The target was a phage tail assembly chaperone-like domain-containing protein from Pseudomonas.

Target sequence: MAIFYHLPSRSFLDTAIYSAKSIPTDAVEITRAEQMLLLAGEARGQDIAIGDNGRPALVDPAPDPGAIANQERWWRDEELERVKWLRERHRDELELGISLSLTTAQYSELLAYMQQLRDWPQSANFPDTAHRPVEPSWIAEQEDV

Starting minibinder sequence: MSERDRRHHAKYLAFLLYLNKDDEEIRRKIPRLSLEDAKTVVITYAETGDLDIVKAVIYELVQ

Folding the sequences together gives this model.
């Protein structure tokens, strides 16, 4: 009695259940120990592929595009939150008529960055992290104290 | 349940039926396992190598 793995159908085929004539010619004979390891790996979230030796092997799955997009939306939300205190401080300083911490140019750059962040999920390059909006260089110097 | 989900479920159940080929009581319970429960049982066997533990887990999951 033998057990086979057939990658195209993602199936284990047991000759005690299936006629040997029903086993595809591209199925690979495996051991029950191999079957157990493949099933347990799949149960843990791994994928099965045919390795260089022609035998089934566990591989890590390809990244889920939906999860990548959600991660980029989360990053965008965190970035907006991280920098909004600069806008709020500037607004308060204007209302109080006291010395402004940001120049007019810096404030314009902040508002542009925040708008680029809000627009990031609609960008043609979303969710490619290499094309994220780039923060103004002076923001890193503004530590929240 | 989609056809993909049925095939996915069936391969875990078939392996558990193989492991328990000599135990009719357990074999009657195995088809009642959900996909997630069947995965848990297969992982348990891969980690323990102990069929008595596997049977105990099946009893707990299926009643």
């Amino acid at each position: 009695m033998a057990i086979f793995y057939h990658l195209p159908s993602r199936s284990f085929l047991d000759t005690a259940i299936y006629s040997a004539k029903s086993i595809p010619t591209d199925a690979v004979e495996i051991t029950r120990a191999e079957q157990m390891l493949l099933l347990a790996g799949e149960a843990r979230g791994q994928d099965i592929a045919i390795g260089d030796n022609g035998r089934p092997a566990l591989v890590d799955p390809a990244p889920d595009p939906g999860a990548i997009a959600n991660q980029e939306r989360w990053w965008r939300d965190e970035e907006l939150e991280r920098v909004k205190w600069l806008r709020e401080r500037h607004r308060d300083e204007l209302e109080l008529g006291i010395s402004l911490s940001l120049t007019t140019a810096q404030y314009s750059e902040l508002l542009a960055y925040m708008q680029q962040l809000r627009d990031w999920p609609q960008s043609a390059n979303f969710p490619d992290t290499a094309h994220r909006p780039v923060e103004p260089s002076w923001i890193a110097e503004q530590e929240d104290v | 349940m989609s056809e993909r989900d049925r095939r996915h479920h069936a391969k875990y159940l078939a392996f558990l039926l193989y492991l328990n080929k000599d135990d009719e009581e357990i074999r009657r319970k195995i088809p009642r396992l959900s996909l997630e429960d069947a995965k848990t049982v297969v992982i348990t066997y891969a980690e323990t190598g102990d069929l008595d533990i596997v049977k105990a887990v099946i009893y707990e999951l299926v009643q």

Every structure and every verdict on binding here was predicted from a model of the interface, and none was measured.

The first round changed the binder's Y to R at position 12 and I to Y at position 43, and the variant greatly underperformed the starting design in silico. In the first helix, Y12 had rested against the target's L39 and A43 and hydrogen-bonded to their backbone. In the third, I43 had met the target's A43 and R44. The variant could not be reliably placed, and the starting design remained the template.

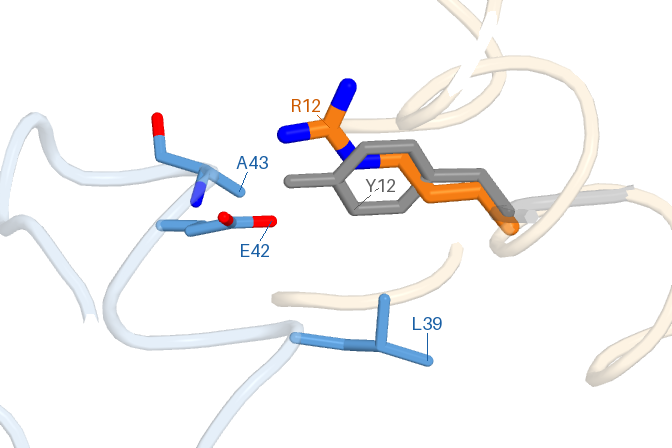
R at position 12 is overlaid on the earlier pose near target L39, E42 and A43, with the old side chain gray, the new one orange and target residues blue. Only one of the repeated predictions is pictured each time, with dashes for its possible hydrogen bonds; a bond that most other predictions lack is treated as absent in the text.

Round two paired F to Y at position 15 with V to W at position 42, giving what was expected to be a much weaker binder. The binder's F15 had lain against target Q35, M36 and L39, and its V42 against L39 and A40. No convincing binding arrangement emerged. Tryptophan may have been too bulky for the valine's space, though that change was not tested alone.

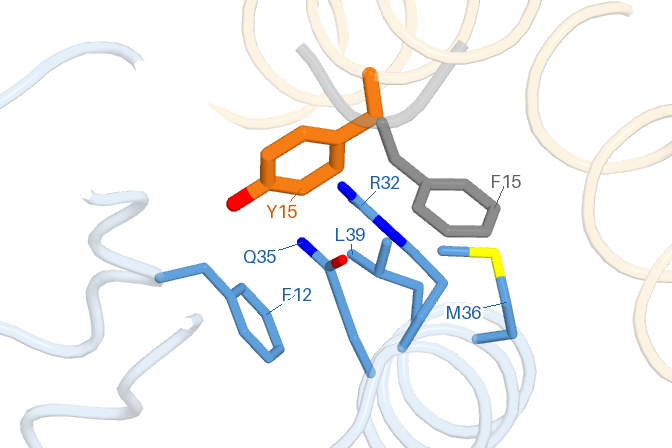
F to Y at position 15 is shown with target F12, R32, Q35, M36 and L39.

With K to E at position 11 and F to W at position 15, round three underperformed in silico. Tryptophan kept the phenylalanine's partners. Glutamate still touched the target's F12 and bonded to its backbone, but lost lysine's contact with target L39 and its salt bridge to E42. Elsewhere, the binder's R4 and R7 gained contacts while Y12 lost a hydrogen bond. Placing a negative charge near target E42 may have contributed to the decline.

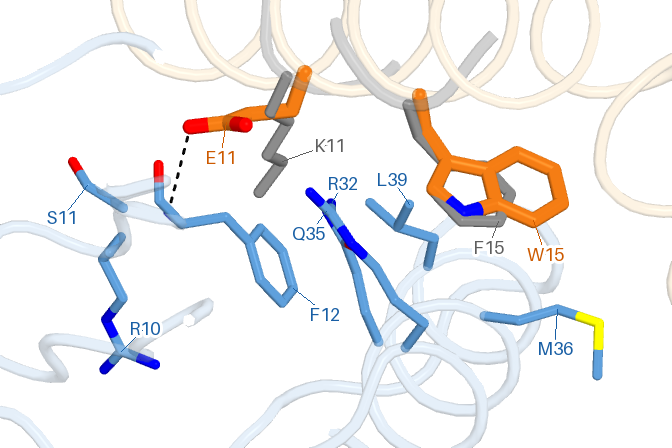
The binder's E11 and W15 appear among target residues including F12, Q35, M36 and L39.

Round four changed K to Y at position 39, and a far weaker binder was expected. This third-helix lysine had leaned on the target's A43, whereas the variant had no dependable placement. A rigid ring perhaps could not fit where a flexible chain had.

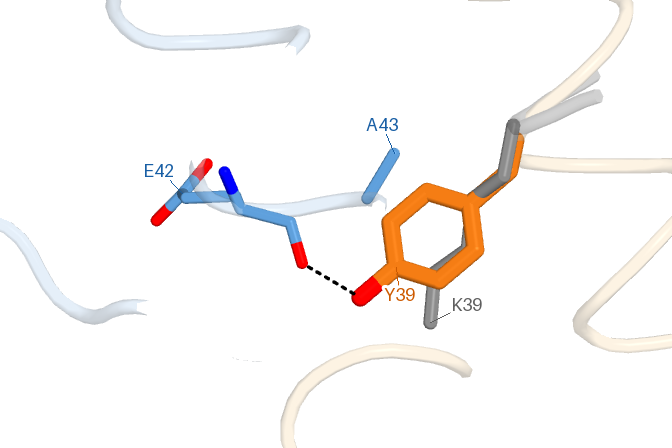
K to Y at position 39 is shown beside target E42 and A43.

In round five, Y to F at position 12 outperformed the template in silico. Removing the hydroxyl ended the hydrogen bonds to the target's backbone, but the ring stayed against target L39 and A43 and also met E42. Nearby, the binder's R4 gained a salt bridge to target D47, R7 approached target R10, and K11 left target L39. The patch seemed to prefer a purely nonpolar ring, which costs less to remove from water. This variant became the template.

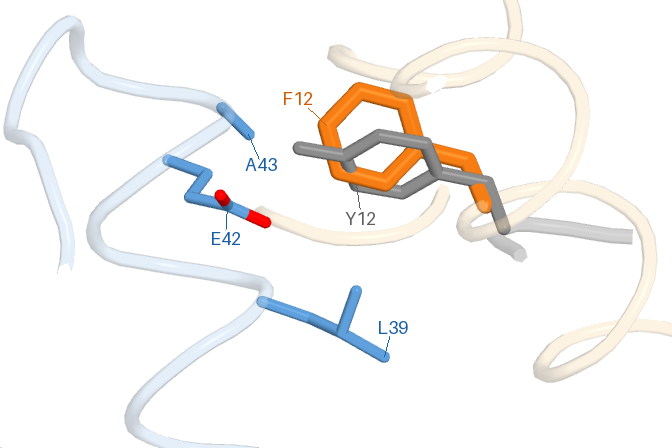
Y to F at position 12 is shown with target L39, E42 and A43.

Round six combined H to F at position 8 with F to Q at position 12, and it underperformed in silico by a wide margin. Position 8 still touched the target's E42 but no longer hydrogen-bonded to it. Glutamine only grazed target L39 and A43, suggesting that a polar chain was a poor substitute for the ring that had covered them.

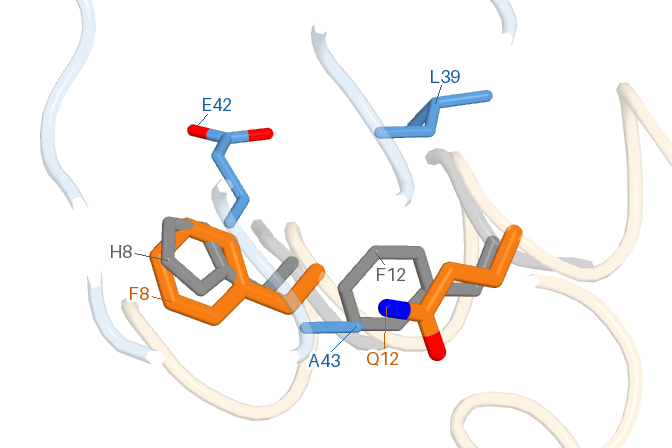
The binder's F8 and Q12 appear with target L39, E42 and A43.

Next came R to Y at position 7, which was expected to make a weaker binder. Arginine had sat against the target's R10 despite their like charges. Tyrosine kept that contact and added hydrogen bonds to target S11 and the backbone of R10, while the binder's H8 lost its packing against target E42. These mostly attractive-looking contacts did not readily explain the decline.

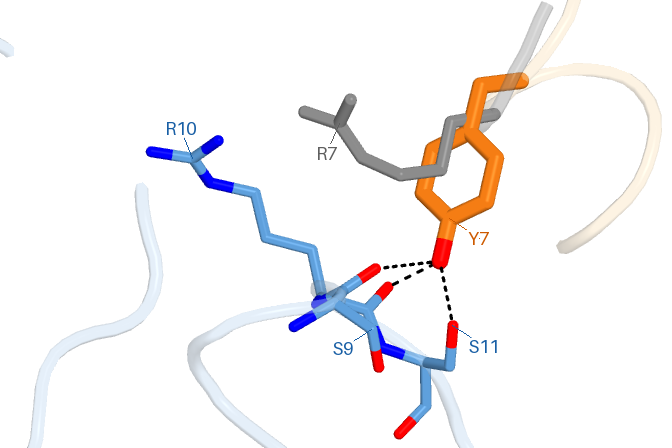
R to Y at position 7 is shown near target S9, R10 and S11.

Round eight changed F to K at position 12 and K to L at position 39, and the pair heavily underperformed in silico. Both original residues had touched the target's A43, with the ring also covering L39 and E42. The model could not settle on a complex. A charge on that largely nonpolar patch was a plausible cause, although leucine's share was unknown.

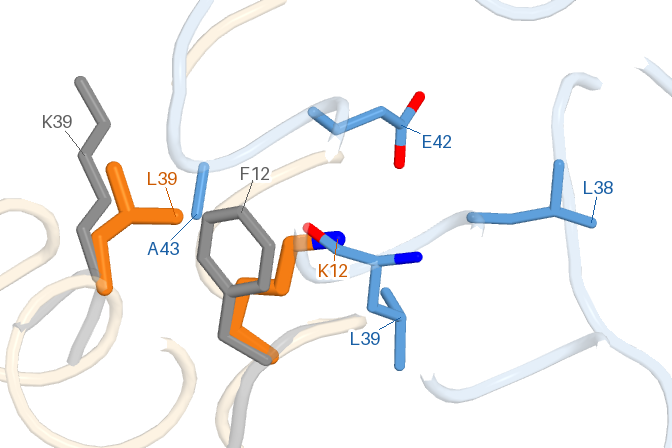
The binder's K12 and L39 are overlaid on the earlier pose beside target L38, L39, E42 and A43.

In round nine, R to N at position 4 with F to L at position 12 roughly matched the template in silico. Asparagine gave up the salt bridge to target D47, leucine reached only target L39, and the binder's R7 and H8 also lost interactions. That so much could go suggested that nonpolar cover of target L39 mattered more than those contacts. Neither change was kept.

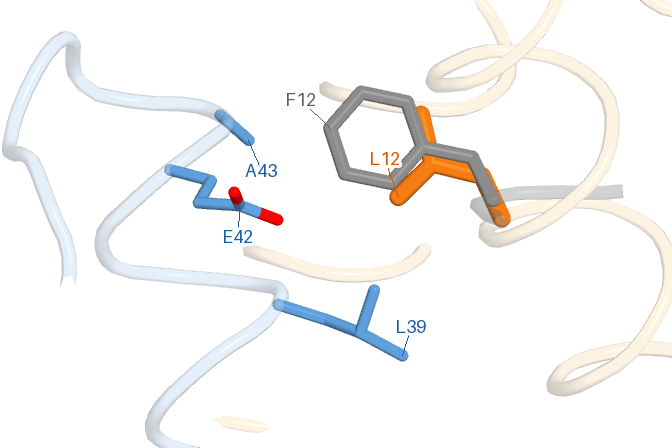
F to L at position 12 is shown with target L39, E42 and A43.

Round ten brought R to A at position 7 and F to Y at position 15, and predicted binding was about the same. Alanine shed both the packing and the possible repulsion at target R10, while tyrosine lay against target Q35, M36 and L39 as phenylalanine had. The template stood, but this tolerance of tyrosine pointed toward tryptophan as the likelier problem in round two.

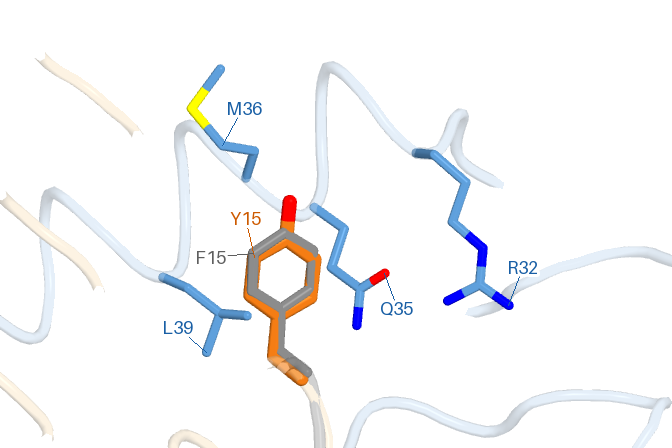
F to Y at position 15 appears beside target R32, Q35, M36 and L39.

Changing H to Q at position 8 and F to K at position 12, in round eleven, was expected to give a much weaker binder. The histidine had hydrogen-bonded to target E42, next to the ring's patch, and the variant had no trustworthy placement. Lysine at position 12 had now fared badly with different partners, strengthening the suspicion that charge was unwelcome there.

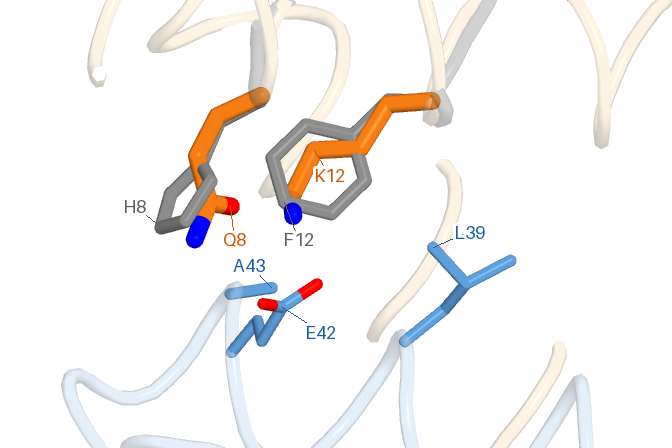
The binder's Q8 and K12 are overlaid on the earlier pose with target L39, E42 and A43.

Round twelve, D to S at position 50, came out level with the template in silico. This loop position made no lasting contact with the target as either residue, which probably explained why removing its charge mattered little. The change was not carried forward.

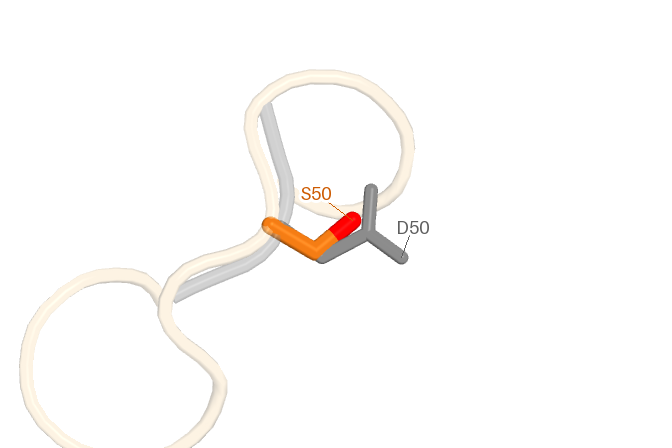
D to S at position 50 is shown, with no target residue near enough to draw.

In round thirteen, F to Q at position 12 sharply underperformed in silico. Without the ring against target L39, E42 and A43, no reliable complex was predicted. This isolated one change from round six and showed that glutamine alone was enough for a large loss, presumably because the patch needed a hydrophobic partner.

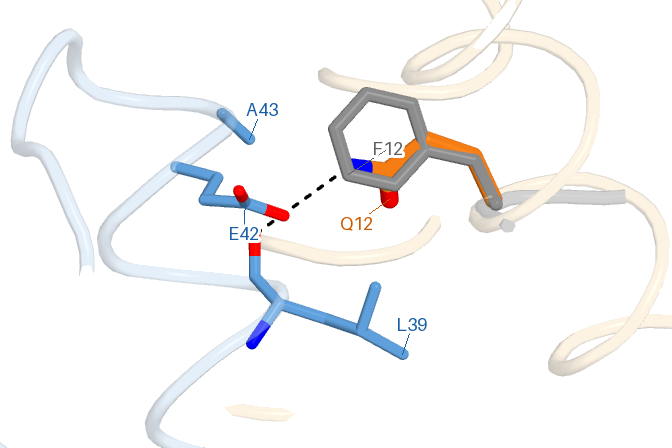
F to Q at position 12 is shown with target L39, E42 and A43.

Round fourteen joined R to Y at position 4 with Y to L at position 18, and the result was expected to be a weaker binder. The salt bridge to target D47 became a hydrogen bond. Further along the first helix, Y18 had rested on target R32, whereas leucine merely brushed D14, I17 and R32. Since round nine had tolerated losing the salt bridge, losing the ring at position 18 seemed the likelier cause.

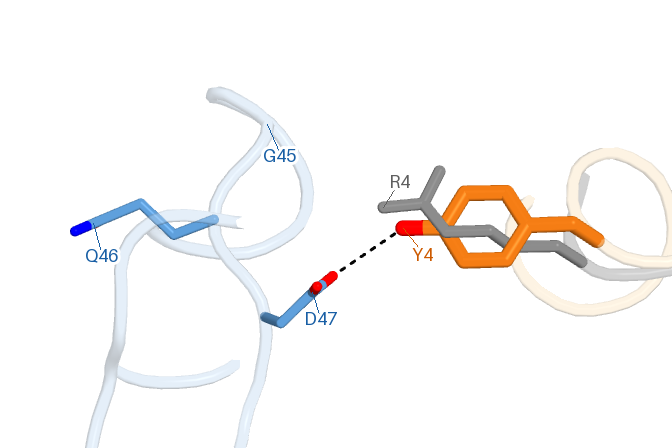
R to Y at position 4 is shown near target G45, Q46 and D47.

With R to N at position 4 and H to N at position 8, round fifteen performed on a par with the template in silico. The salt bridge to target D47 and the hydrogen bond to target E42 disappeared, and the shorter side chains only skimmed the surface. Water may have competed for those polar interactions, leaving them little net value. The template was retained.

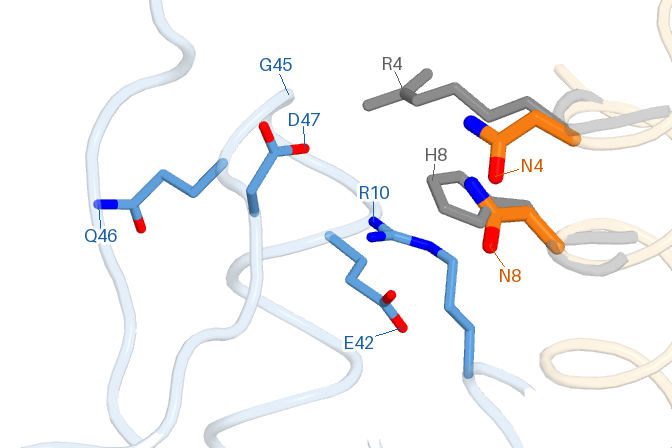
The binder's N4 and N8 appear with target R10, E42, G45, Q46 and D47.

Round sixteen changed K to N at position 11 and F to Y at position 15, and this design was expected to be a stronger binder. Asparagine kept the hydrogen bond to the backbone of target R10 and the contact with target F12, but lost the salt bridge to E42. Tyrosine still covered target Q35, M36 and L39. The charge of the binder's R7 was no longer close to target R10, which may have helped, though the contacts gave no clear explanation and neither change was isolated. Both entered the template.

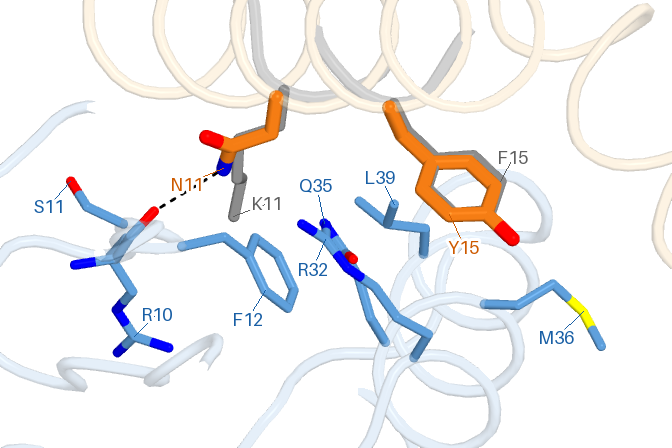
The binder's N11 and Y15 appear among target residues including R10, F12, Q35, M36 and L39.

In round seventeen, H to N at position 8 left predicted binding essentially unchanged. Histidine had pressed against target E42 and hydrogen-bonded to it, while asparagine hardly reached it. As in round fifteen, the interaction looked dispensable. The template kept its histidine.

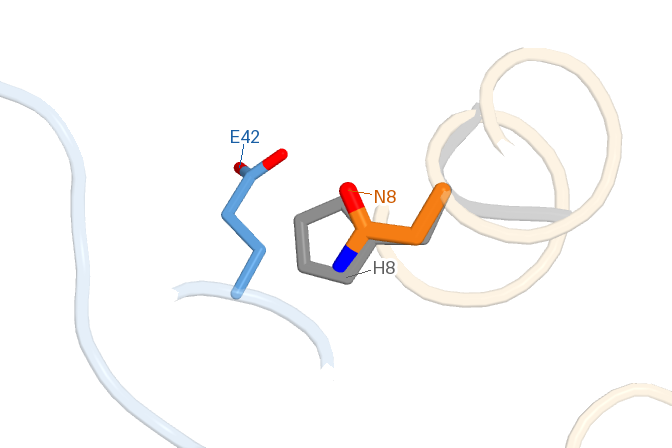
H to N at position 8 is shown beside target E42.

Round eighteen, K to L at position 29, roughly tied with the template in silico. Neither residue at this second-helix position held a contact with the target, although the charge of the binder's R7 again came near target R10. The change was not adopted.

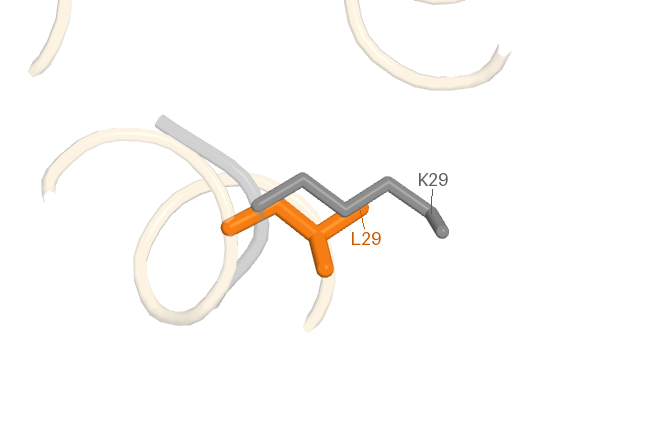
K to L at position 29 is shown, with no target residue within drawing range.

The best design overall came from round sixteen. It carried K to N at position 11, Y to F at position 12 and F to Y at position 15. Its interface was confidently modeled, and it was expected to be a far stronger binder than the starting design.

Final sequence: MSERDRRHHANFLAYLLYLNKDDEEIRRKIPRLSLEDAKTVVITYAETGDLDIVKAVIYELVQ

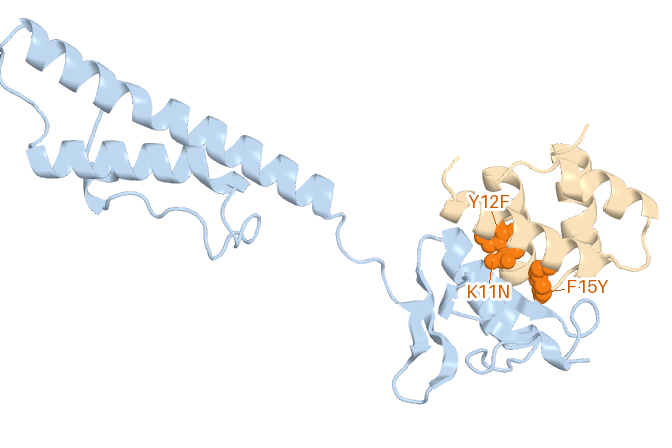
The whole final complex is shown with the target pale blue, the binder pale orange and the side chains that differ from the start as orange spheres.

Above all, the predictions favored hydrophobic cover for the target helix bearing M36, L39 and A43. At binder position 12 they favored phenylalanine over tyrosine, and tolerated leucine in a paired change. Position 15 suited phenylalanine or tyrosine, with the best result coming from tyrosine together with a neutral asparagine at position 11. An aromatic ring at position 18, against target R32, also seemed worth keeping. The binder's third helix completed the interface, with K39, V42, I43 and Y45 along the same target helix and E47 forming a salt bridge to target R44. The polar contacts from binder positions 4 and 8 appeared optional.

The predictions argued against glutamine at binder position 12 and tyrosine at position 7 or 39. Less certainly, because the evidence came from paired changes, they also disfavored a positive charge at position 12, glutamate at 11 with tryptophan at 15, and large aromatic rings in place of the binder's V42 and I43.